Engineer: The target is inosose dehydratase from Bacteroidota: MQNRRDFIKRASLLLASGMVMPNFLYSRNNGISLQTGSSKYIGLQLYSLRDMVKDAGIRKTLETVAQMGYNNLETAAYNDGKIYGLEPAEFKKMVDDLGMKATSAHLGHELSGDYEADMAWWSKAIDAHNTAGFKYMIMPWAPLKGERATLDNIKRYADYFSEIGLKTAASSIRFGYHNHDFEFKGKIDGTPLYDLLMEHTSTDHVCFELDVYWAQKGGYDPVEYMKKYPKRIQLLHIKDETAIGVQNVVDYKAVFEQAYAAGVIKDWYAEIERYDGTPEEDVKKSYDFLAAADFVK

The starting minibinder is: MKKDTTGKSASEVAKDIAALVEEYAEDGLSEDEILDKLEELYDDDELDDAYNVVKMNGEELFPGKADLISLALRVLLKL

Computed backbone of the complex, before any changes:
């Protein structure tokens, strides 16, 4: 994406200042068109605009996302009781005022060896997300790769996830896990780690957000997994190499048809992490593709 | 050549990487030299784990510096 020379110049300025990145790291795209929203329910993972959040702040980012036509959000910036640096009720009001809903959050906390402290961390996070009206809290990664991919460690994290999910249920929040490719590439006695997580987590308290792009990168058909676990996979990340609708390495028609057939998937989120243009251009392009697609309801 | 990360959490590895970036900058290494050293010291799997930890928890781990560490890892991983 960015070349090393650009990183080097920007890193020098940040290290010398002791402050976060200066504005010159980001460019403003004055060519972004205003567009009224579609009648469809189209979600965005806000990590897709992480540079805009940093450069212009969360309010401007949310305004831009709303103007593109997105109406459902997944967040990516919980810290110490705050969401994007805002009190939870403030964040909820800002999103509501723009005609959107924030339904899912990516956040996480590794097991530290102090289980009581680990669970206290989650209790604080649950209070914040309950106040902000979230439906889901999703851990997007766990240390289960390589040498850590043992059955004992899988069971340890599965028990941890199940305990968190029991706590979130008291606030009517569902807890879940979001995959990358390593959960599919890694195997124990021929069984993918993803399947082991499914088998060892509580069916009542742990759901899954299937990232269809990463499942496919992991060597597995995401539609086959949606059929295999039709009640456990309750959220999707819709993702491609860059903007959705350009490379089309994922069979989105098949994915959406299976999601509607399963019936439990009510929320899904586009995520763009690599860009052909600016992040704003590619996030808008992705919205336009999904809004126009006859297989998206 | 590779750092021994045996027994370290991904958070501990991310902290070690942040500390090395600061140390190398103080030693006068160019940013390109810093990136080359990090590539020599860590495998892509370790860098990817550190990136995901910073993505998930960076403000807690690196108050005020999460964006710098994230940017370094994104460049090394070509994200």
């Amino acid at each position: 994406m960015q070349n090393r020379r650009d990183f080097i110049k920007r890193a020098s300025l940040l290290l010398a200042s002791g402050m976060v990145m200066p504005n010159f790291l980001y460019s403003r795209n004055n060519g972004i068109s205003l567009q009224t929203g579609s009648s469809k329910y189209i979600g965005l993972q806000l990590y897709s605009l992480r540079d805009m959040v940093k450069d212009a702040g969360i309010r401007k980012t949310l305004e831009t996302v709303a103007q593109m036509g997105y109406n459902n959000l997944e967040t990516a910036a919980y810290n110490d009781g705050k969401i994007y640096g805002l009190e939870p009720a403030e964040f909820k009001k800002m999103v509501d005022d723009l005609g959107m809903k924030a339904t899912s959050a990516h956040l996480g906390h590794e097991l530290s060896g102090d289980y009581e402290a680990d669970m206290a961390w989650w209790s604080k996070a649950i209070d914040a997300h309950n106040t902000a009206g979230f439906k889901y809290m999703i851990m997007p990664w766990a240390p289960l790769k390589g040498e850590r991919a043992t059955l004992d460690n899988i069971k340890r994290y599965a028990d941890y996830f199940s305990e968190i999910g029991l706590k979130t249920a008291a606030s009517s929040i569902r807890f879940g896990y979001h995959n990358h490719d390593f959960e599919f590439k890694g195997k124990i006695d021929g069984t993918p780690l993803y399947d082991l997580l499914m088998e060892h987590t509580s069916t009542d308290h742990v759901c899954f957000e299937l990232d269809v792009y990463w499942a496919q990168k992991g060597g597995y058909d995401p539609v086959e997994y949606m059929k295999k676990y039709p009640k456990r996979i309750q959220l999707l990340h819709i993702k491609d190499e860059t903007a959705i609708g350009v490379q089309n390495v994922v069979d989105y028609k098949a994915v959406f048809e299976q999601a509607y057939a399963a019936g439990v998937i009510k929320d899904w989120y586009a995520e763009i992490e690599r860009y052909d243009g600016t992040p704003e251009e590619d996030v808008k392009k992705s919205y336009d593709f999904l809004a126009a697609a006859d297989f998206v309801k | 050549m590779k750092k021994d990360t045996t027994g370290k959490s991904a958070s501990e590895v991310a902290k070690d990487i942040a500390a090395l970036v600061e140390e190398y900058a103080e030693d006068g290494l160019s940013e390109d030299e810093i990136l080359d050293k990090l590539e020599e010291l860590y495998d892509d799997d370790e860098l990817d784990d550190a990136y995901n930890v910073v993505k998930m928890n960076g403000e807690e781990l690196f108050p005020g510096k999460a964006d710098l560490i994230s940017l370094a890892l994104r460049v090394l991983l070509k994200l």

Analyst: Every structure and binding outcome here is computed rather than measured.

Engineer: What happens to binding when the binder carries L to R at position 79?

Analyst: It probably stays level. The binder's terminal L79 only grazes target R274, while arginine makes a backbone hydrogen bond with target R50. That exchange brings no clear benefit, so the starting design remains the baseline.

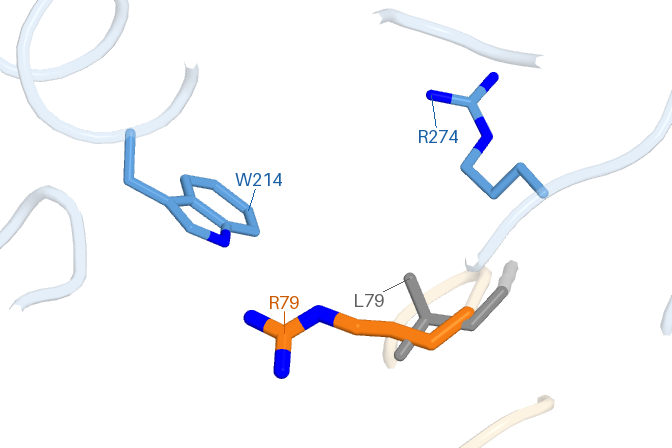
L to R at binder position 79, with the old side chain gray, the new one orange, and target W214 and R274 blue. Here and below, any dashes link polar atoms that lie close in one sampled model; the text counts only contacts that most of the models share.

Engineer: Does the variant with E to D at position 59 show enhanced predicted affinity?

Analyst: No, it is predicted to be comparable. Either acid rests against target N79 from the binder's third helix, so the shorter reach seems sufficient. E59 stays.

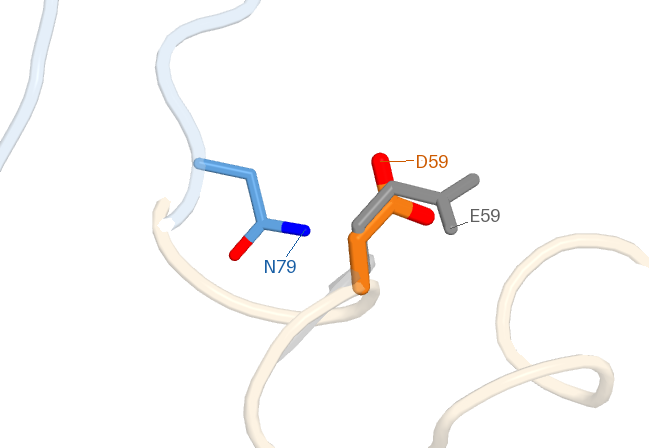
E to D at binder position 59, with target N79.

Engineer: Would N to D at position 52 make the binder better?

Analyst: Probably not; it looks far worse. Binder N52, in helix 3, lies against target W141, and with aspartate no reliable bound arrangement emerges. The two side chains are similar in size, so the likely problem is partly burying a charge beside the tryptophan. N52 stays.

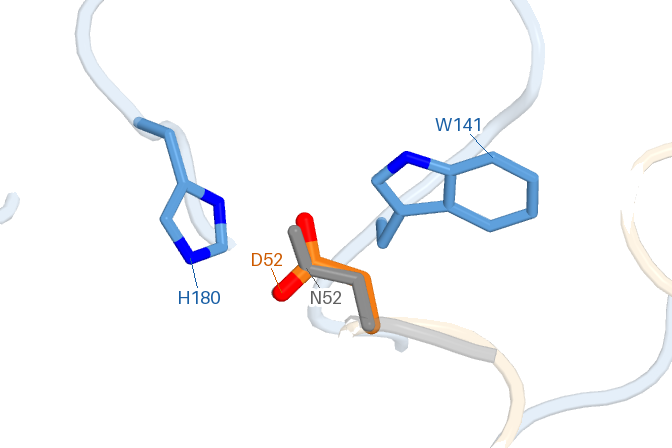
N to D at binder position 52, with target W141 and H180.

Engineer: If we make V to I at position 21 and V to F at position 53, do we lose predicted affinity?

Analyst: Yes, predicted affinity falls sharply, and the binder's placement becomes uncertain. Its V21, in helix 1, has no consistent target contact, whereas its V53, in helix 3, touches target W141. Phenylalanine may crowd that ring, but the replacements come together, so neither can be blamed alone. Both are dropped.

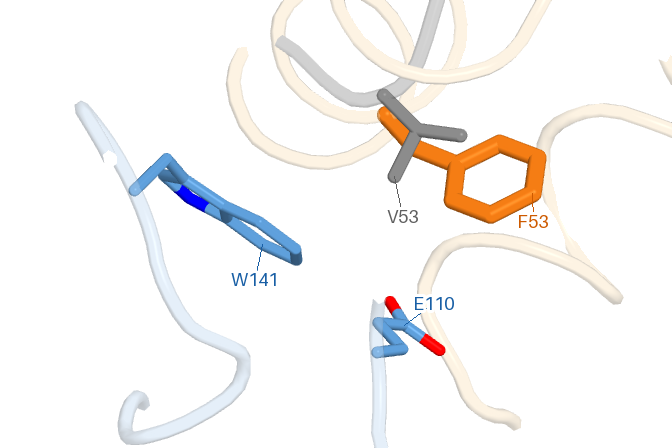
V to F at binder position 53, with target E110 and W141.

Engineer: Rate D to A at position 45 as positive, negative, or null for predicted affinity.

Analyst: Negative, most likely. Binder D45, in helix 3, sits against target K145, and alanine loses that contact. An acid presumably suits the lysine's positive charge, so D45 stays.

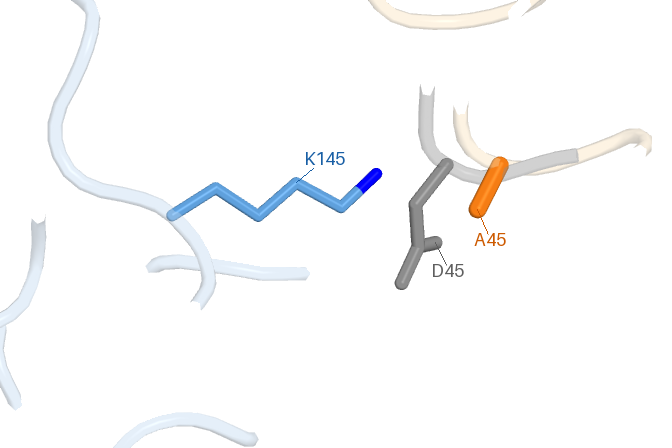
D to A at binder position 45, with target K145.

Engineer: What happens to binding with S to T at position 11?

Analyst: It probably improves. Binder S11, in helix 1, hydrogen bonds to target E110. Threonine keeps that bond and adds one involving the backbone, perhaps because its branched side chain steadies the local geometry. T11 joins the baseline.

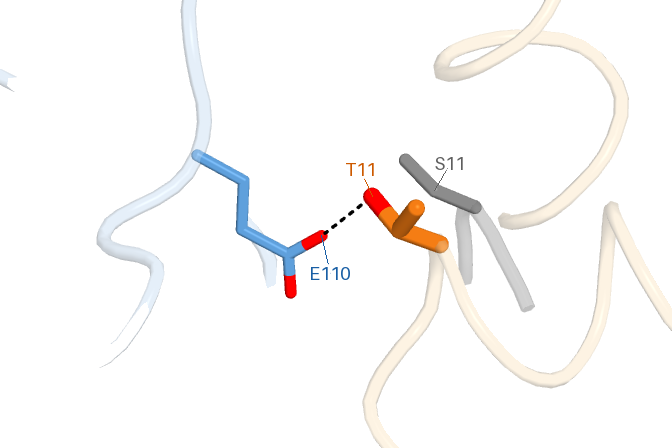
S to T at binder position 11, with target E110.

Engineer: Does D to E at position 67 enhance modelled affinity over that baseline?

Analyst: No, modelled affinity is comparable. Binder D67, in helix 4, already touches target K54. The longer glutamate forms a salt bridge with it and reaches target L14, yet those additions bring no evident gain. D67 stays.

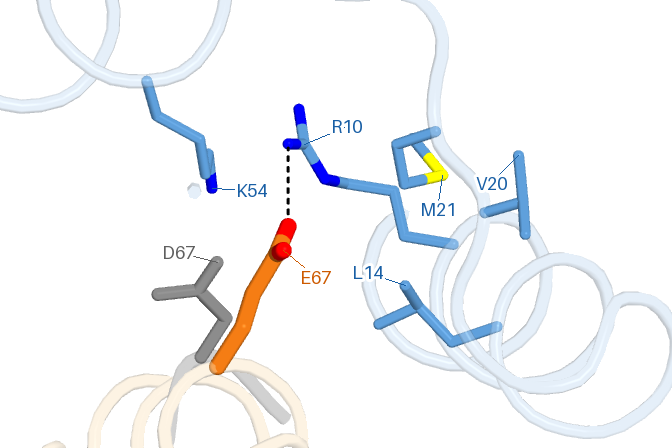
D to E at binder position 67, with target residues including L14 and K54.

Engineer: Would R to P at position 74 make the binder better?

Analyst: Probably, yes. Binder R74, in helix 4, forms a salt bridge with target D51 but also presses against the like-charged target R50. Proline has no lasting target contact, and the binder shifts. Its L35 meets target R5 and its D48 pairs with target R4, while its E31, D49 and V75 lose links to target S12, K145 and R4, respectively. Relief of repulsion may contribute, though proline can also distort a helix, and the movement clouds the cause. P74 is carried forward.

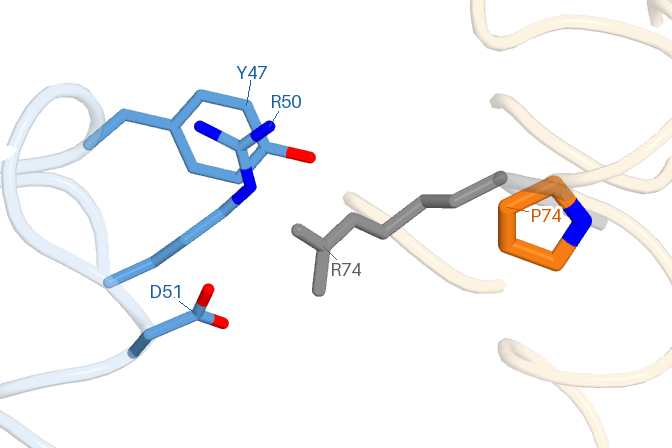
R to P at binder position 74, with target Y47, R50 and D51.

Engineer: If we make A to N at position 10, do we lose predicted affinity?

Analyst: Yes, a large fall is predicted. Binder A10, in helix 1, nestles against target W141 and makes a backbone hydrogen bond with target E110. With asparagine, the binder cannot be placed with confidence. A larger, polar group probably fits this spot poorly, and A10 stays.

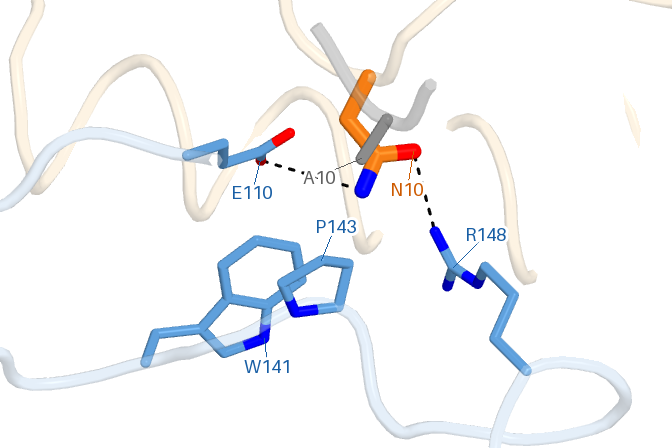
A to N at binder position 10, with target E110, W141, P143 and R148.

Engineer: Is L to K at position 79 positive, negative, or null for predicted affinity?

Analyst: Null, most likely. The terminal leucine brushes target R4 and R274, and lysine, in a shifted pose, just as lightly brushes target D181 and K185. Salt bridges from binder D45 to target K145 and binder D48 to target R4 disappear without apparent cost. L79 stays.

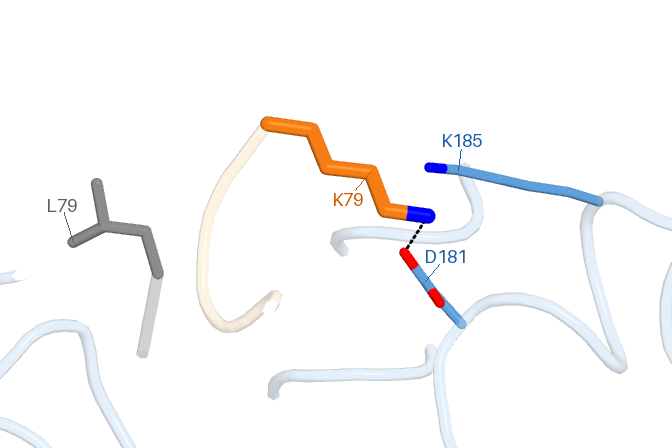
L to K at binder position 79, with the old binder overlaid on the new pose beside target D181 and K185.

Engineer: What happens to binding with L to D at position 76?

Analyst: It is expected to stay level. Binder L76, in helix 4, makes a backbone hydrogen bond with target R4, while aspartate finds no regular partner. The binder moves, its D49 gaining a salt bridge to target K145 as its D36 loses one to target R5. These changes may offset each other, and L76 stays.

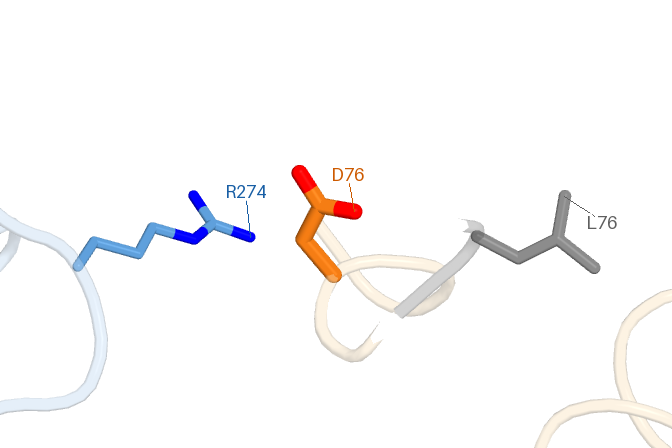
L to D at binder position 76, with the old binder overlaid on the new pose beside target R274.

Engineer: Does the variant with L to Q at position 35 and P to R at position 74 show enhanced predicted affinity?

Analyst: Yes, it is predicted to be enhanced. Binder L35, in helix 2, touches target R5, but neither Q35 nor the restored R74 holds a target contact. The pose changes: binder D49 gains a hydrogen bond to target W141, and binder Y51 now leans on and hydrogen bonds to target E273. Binder D36 and D48 lose their salt bridges to target R5 and R4.

The benefit may come from better seating of helix 3, with binder R74 no longer close to target R50. This comparison does not separate the replacements, and both enter the baseline.

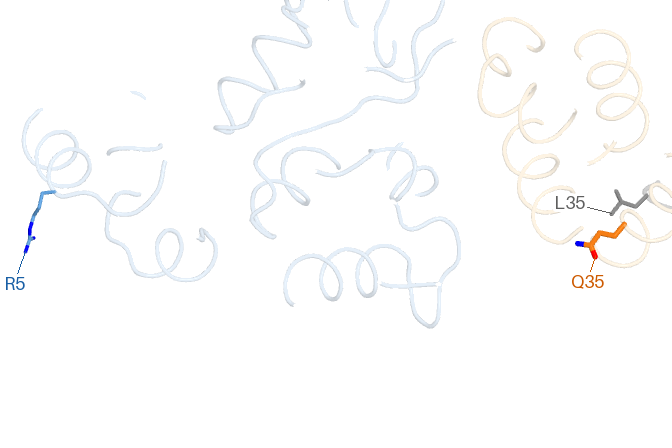
L to Q at binder position 35, with target R5.

Engineer: Would N to V at position 52 make the binder better?

Analyst: Probably not; it looks unchanged. Binder N52 now touches target W141 and hydrogen bonds to target H180. Valine fits against both without that bond, suggesting it is dispensable. Elsewhere, binder D49 leaves target R148 and takes over binder D45's salt bridge to target K145, while helix 4 gains some packing. N52 stays.

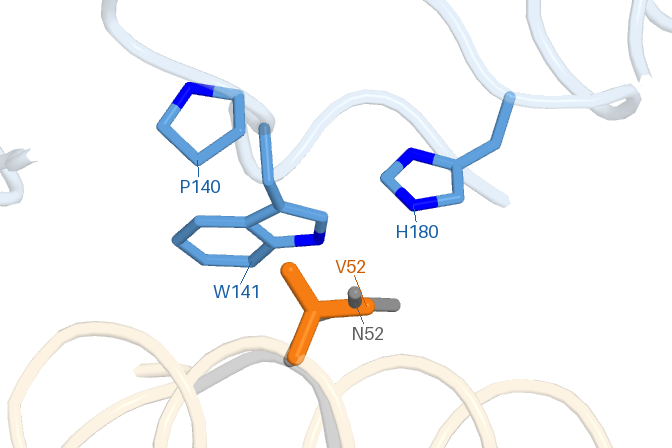
N to V at binder position 52, with target P140, W141 and H180.

Engineer: If we make N to Y at position 52, do we lose predicted affinity?

Analyst: Yes, computed affinity falls. Tyrosine still touches target W141 and hydrogen bonds to target H180, but binder Y51 loses its hold on target E273, and binder R74 again approaches target R50. Target K145 also switches its salt bridge from binder D45 to D49. The bulky ring plausibly disturbs the surrounding fit, so N52 stays.

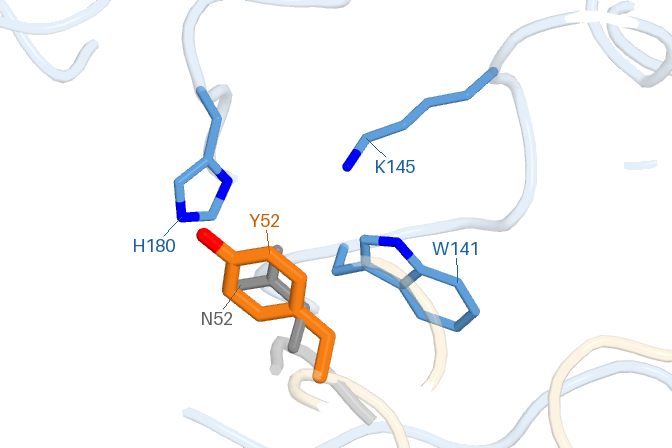
N to Y at binder position 52, with target W141, K145 and H180.

Engineer: Which design ranks best overall?

Analyst: The one with S to T at position 11 and L to Q at position 35, with position 74 back to arginine. It ranks far above the start, with a confidently predicted interface: MKKDTTGKSATEVAKDIAALVEEYAEDGLSEDEIQDKLEELYDDDELDDAYNVVKMNGEELFPGKADLISLALRVLLKL

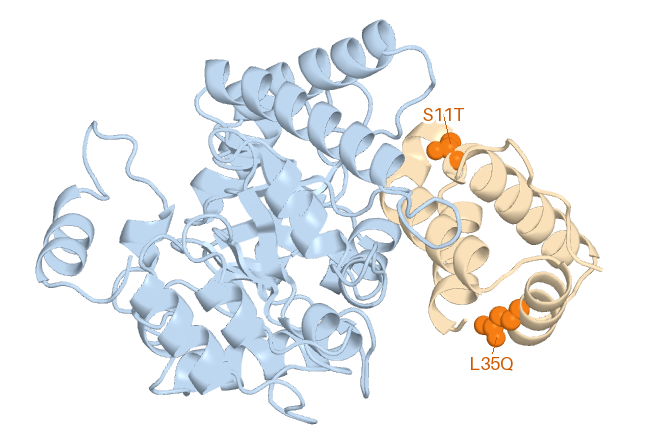
The whole final complex, with the target pale blue, the binder pale orange, and side chains that differ from the start as orange spheres.

Engineer: What does this target want from a binder?

Analyst: The predictions favor close packing around target W141 by binder A10, D49, N52, V53 and M56. Position 10 appears to need a small side chain, and position 52 a compact, uncharged one. Binder M56 also extends its nonpolar chain to target L107 and M139, and threonine is preferred to serine at position 11 for hydrogen bonding to target E110.

Around that core, they favor complementary polar groups on helix 3: acids at 45, 48 and 49 facing target K145 and R148, lysine at 55 pairing with target E271 and E273, and tyrosine at 51 bonding to target Y47 and E273. Binder positions 59, 67, 76 and 79 tolerate the replacements tried.

They argue against asparagine at 10, aspartate or tyrosine at 52, and removing the acid at 45. More tentatively, they disfavor a bulky ring at 53 and a positive charge held close to target R50.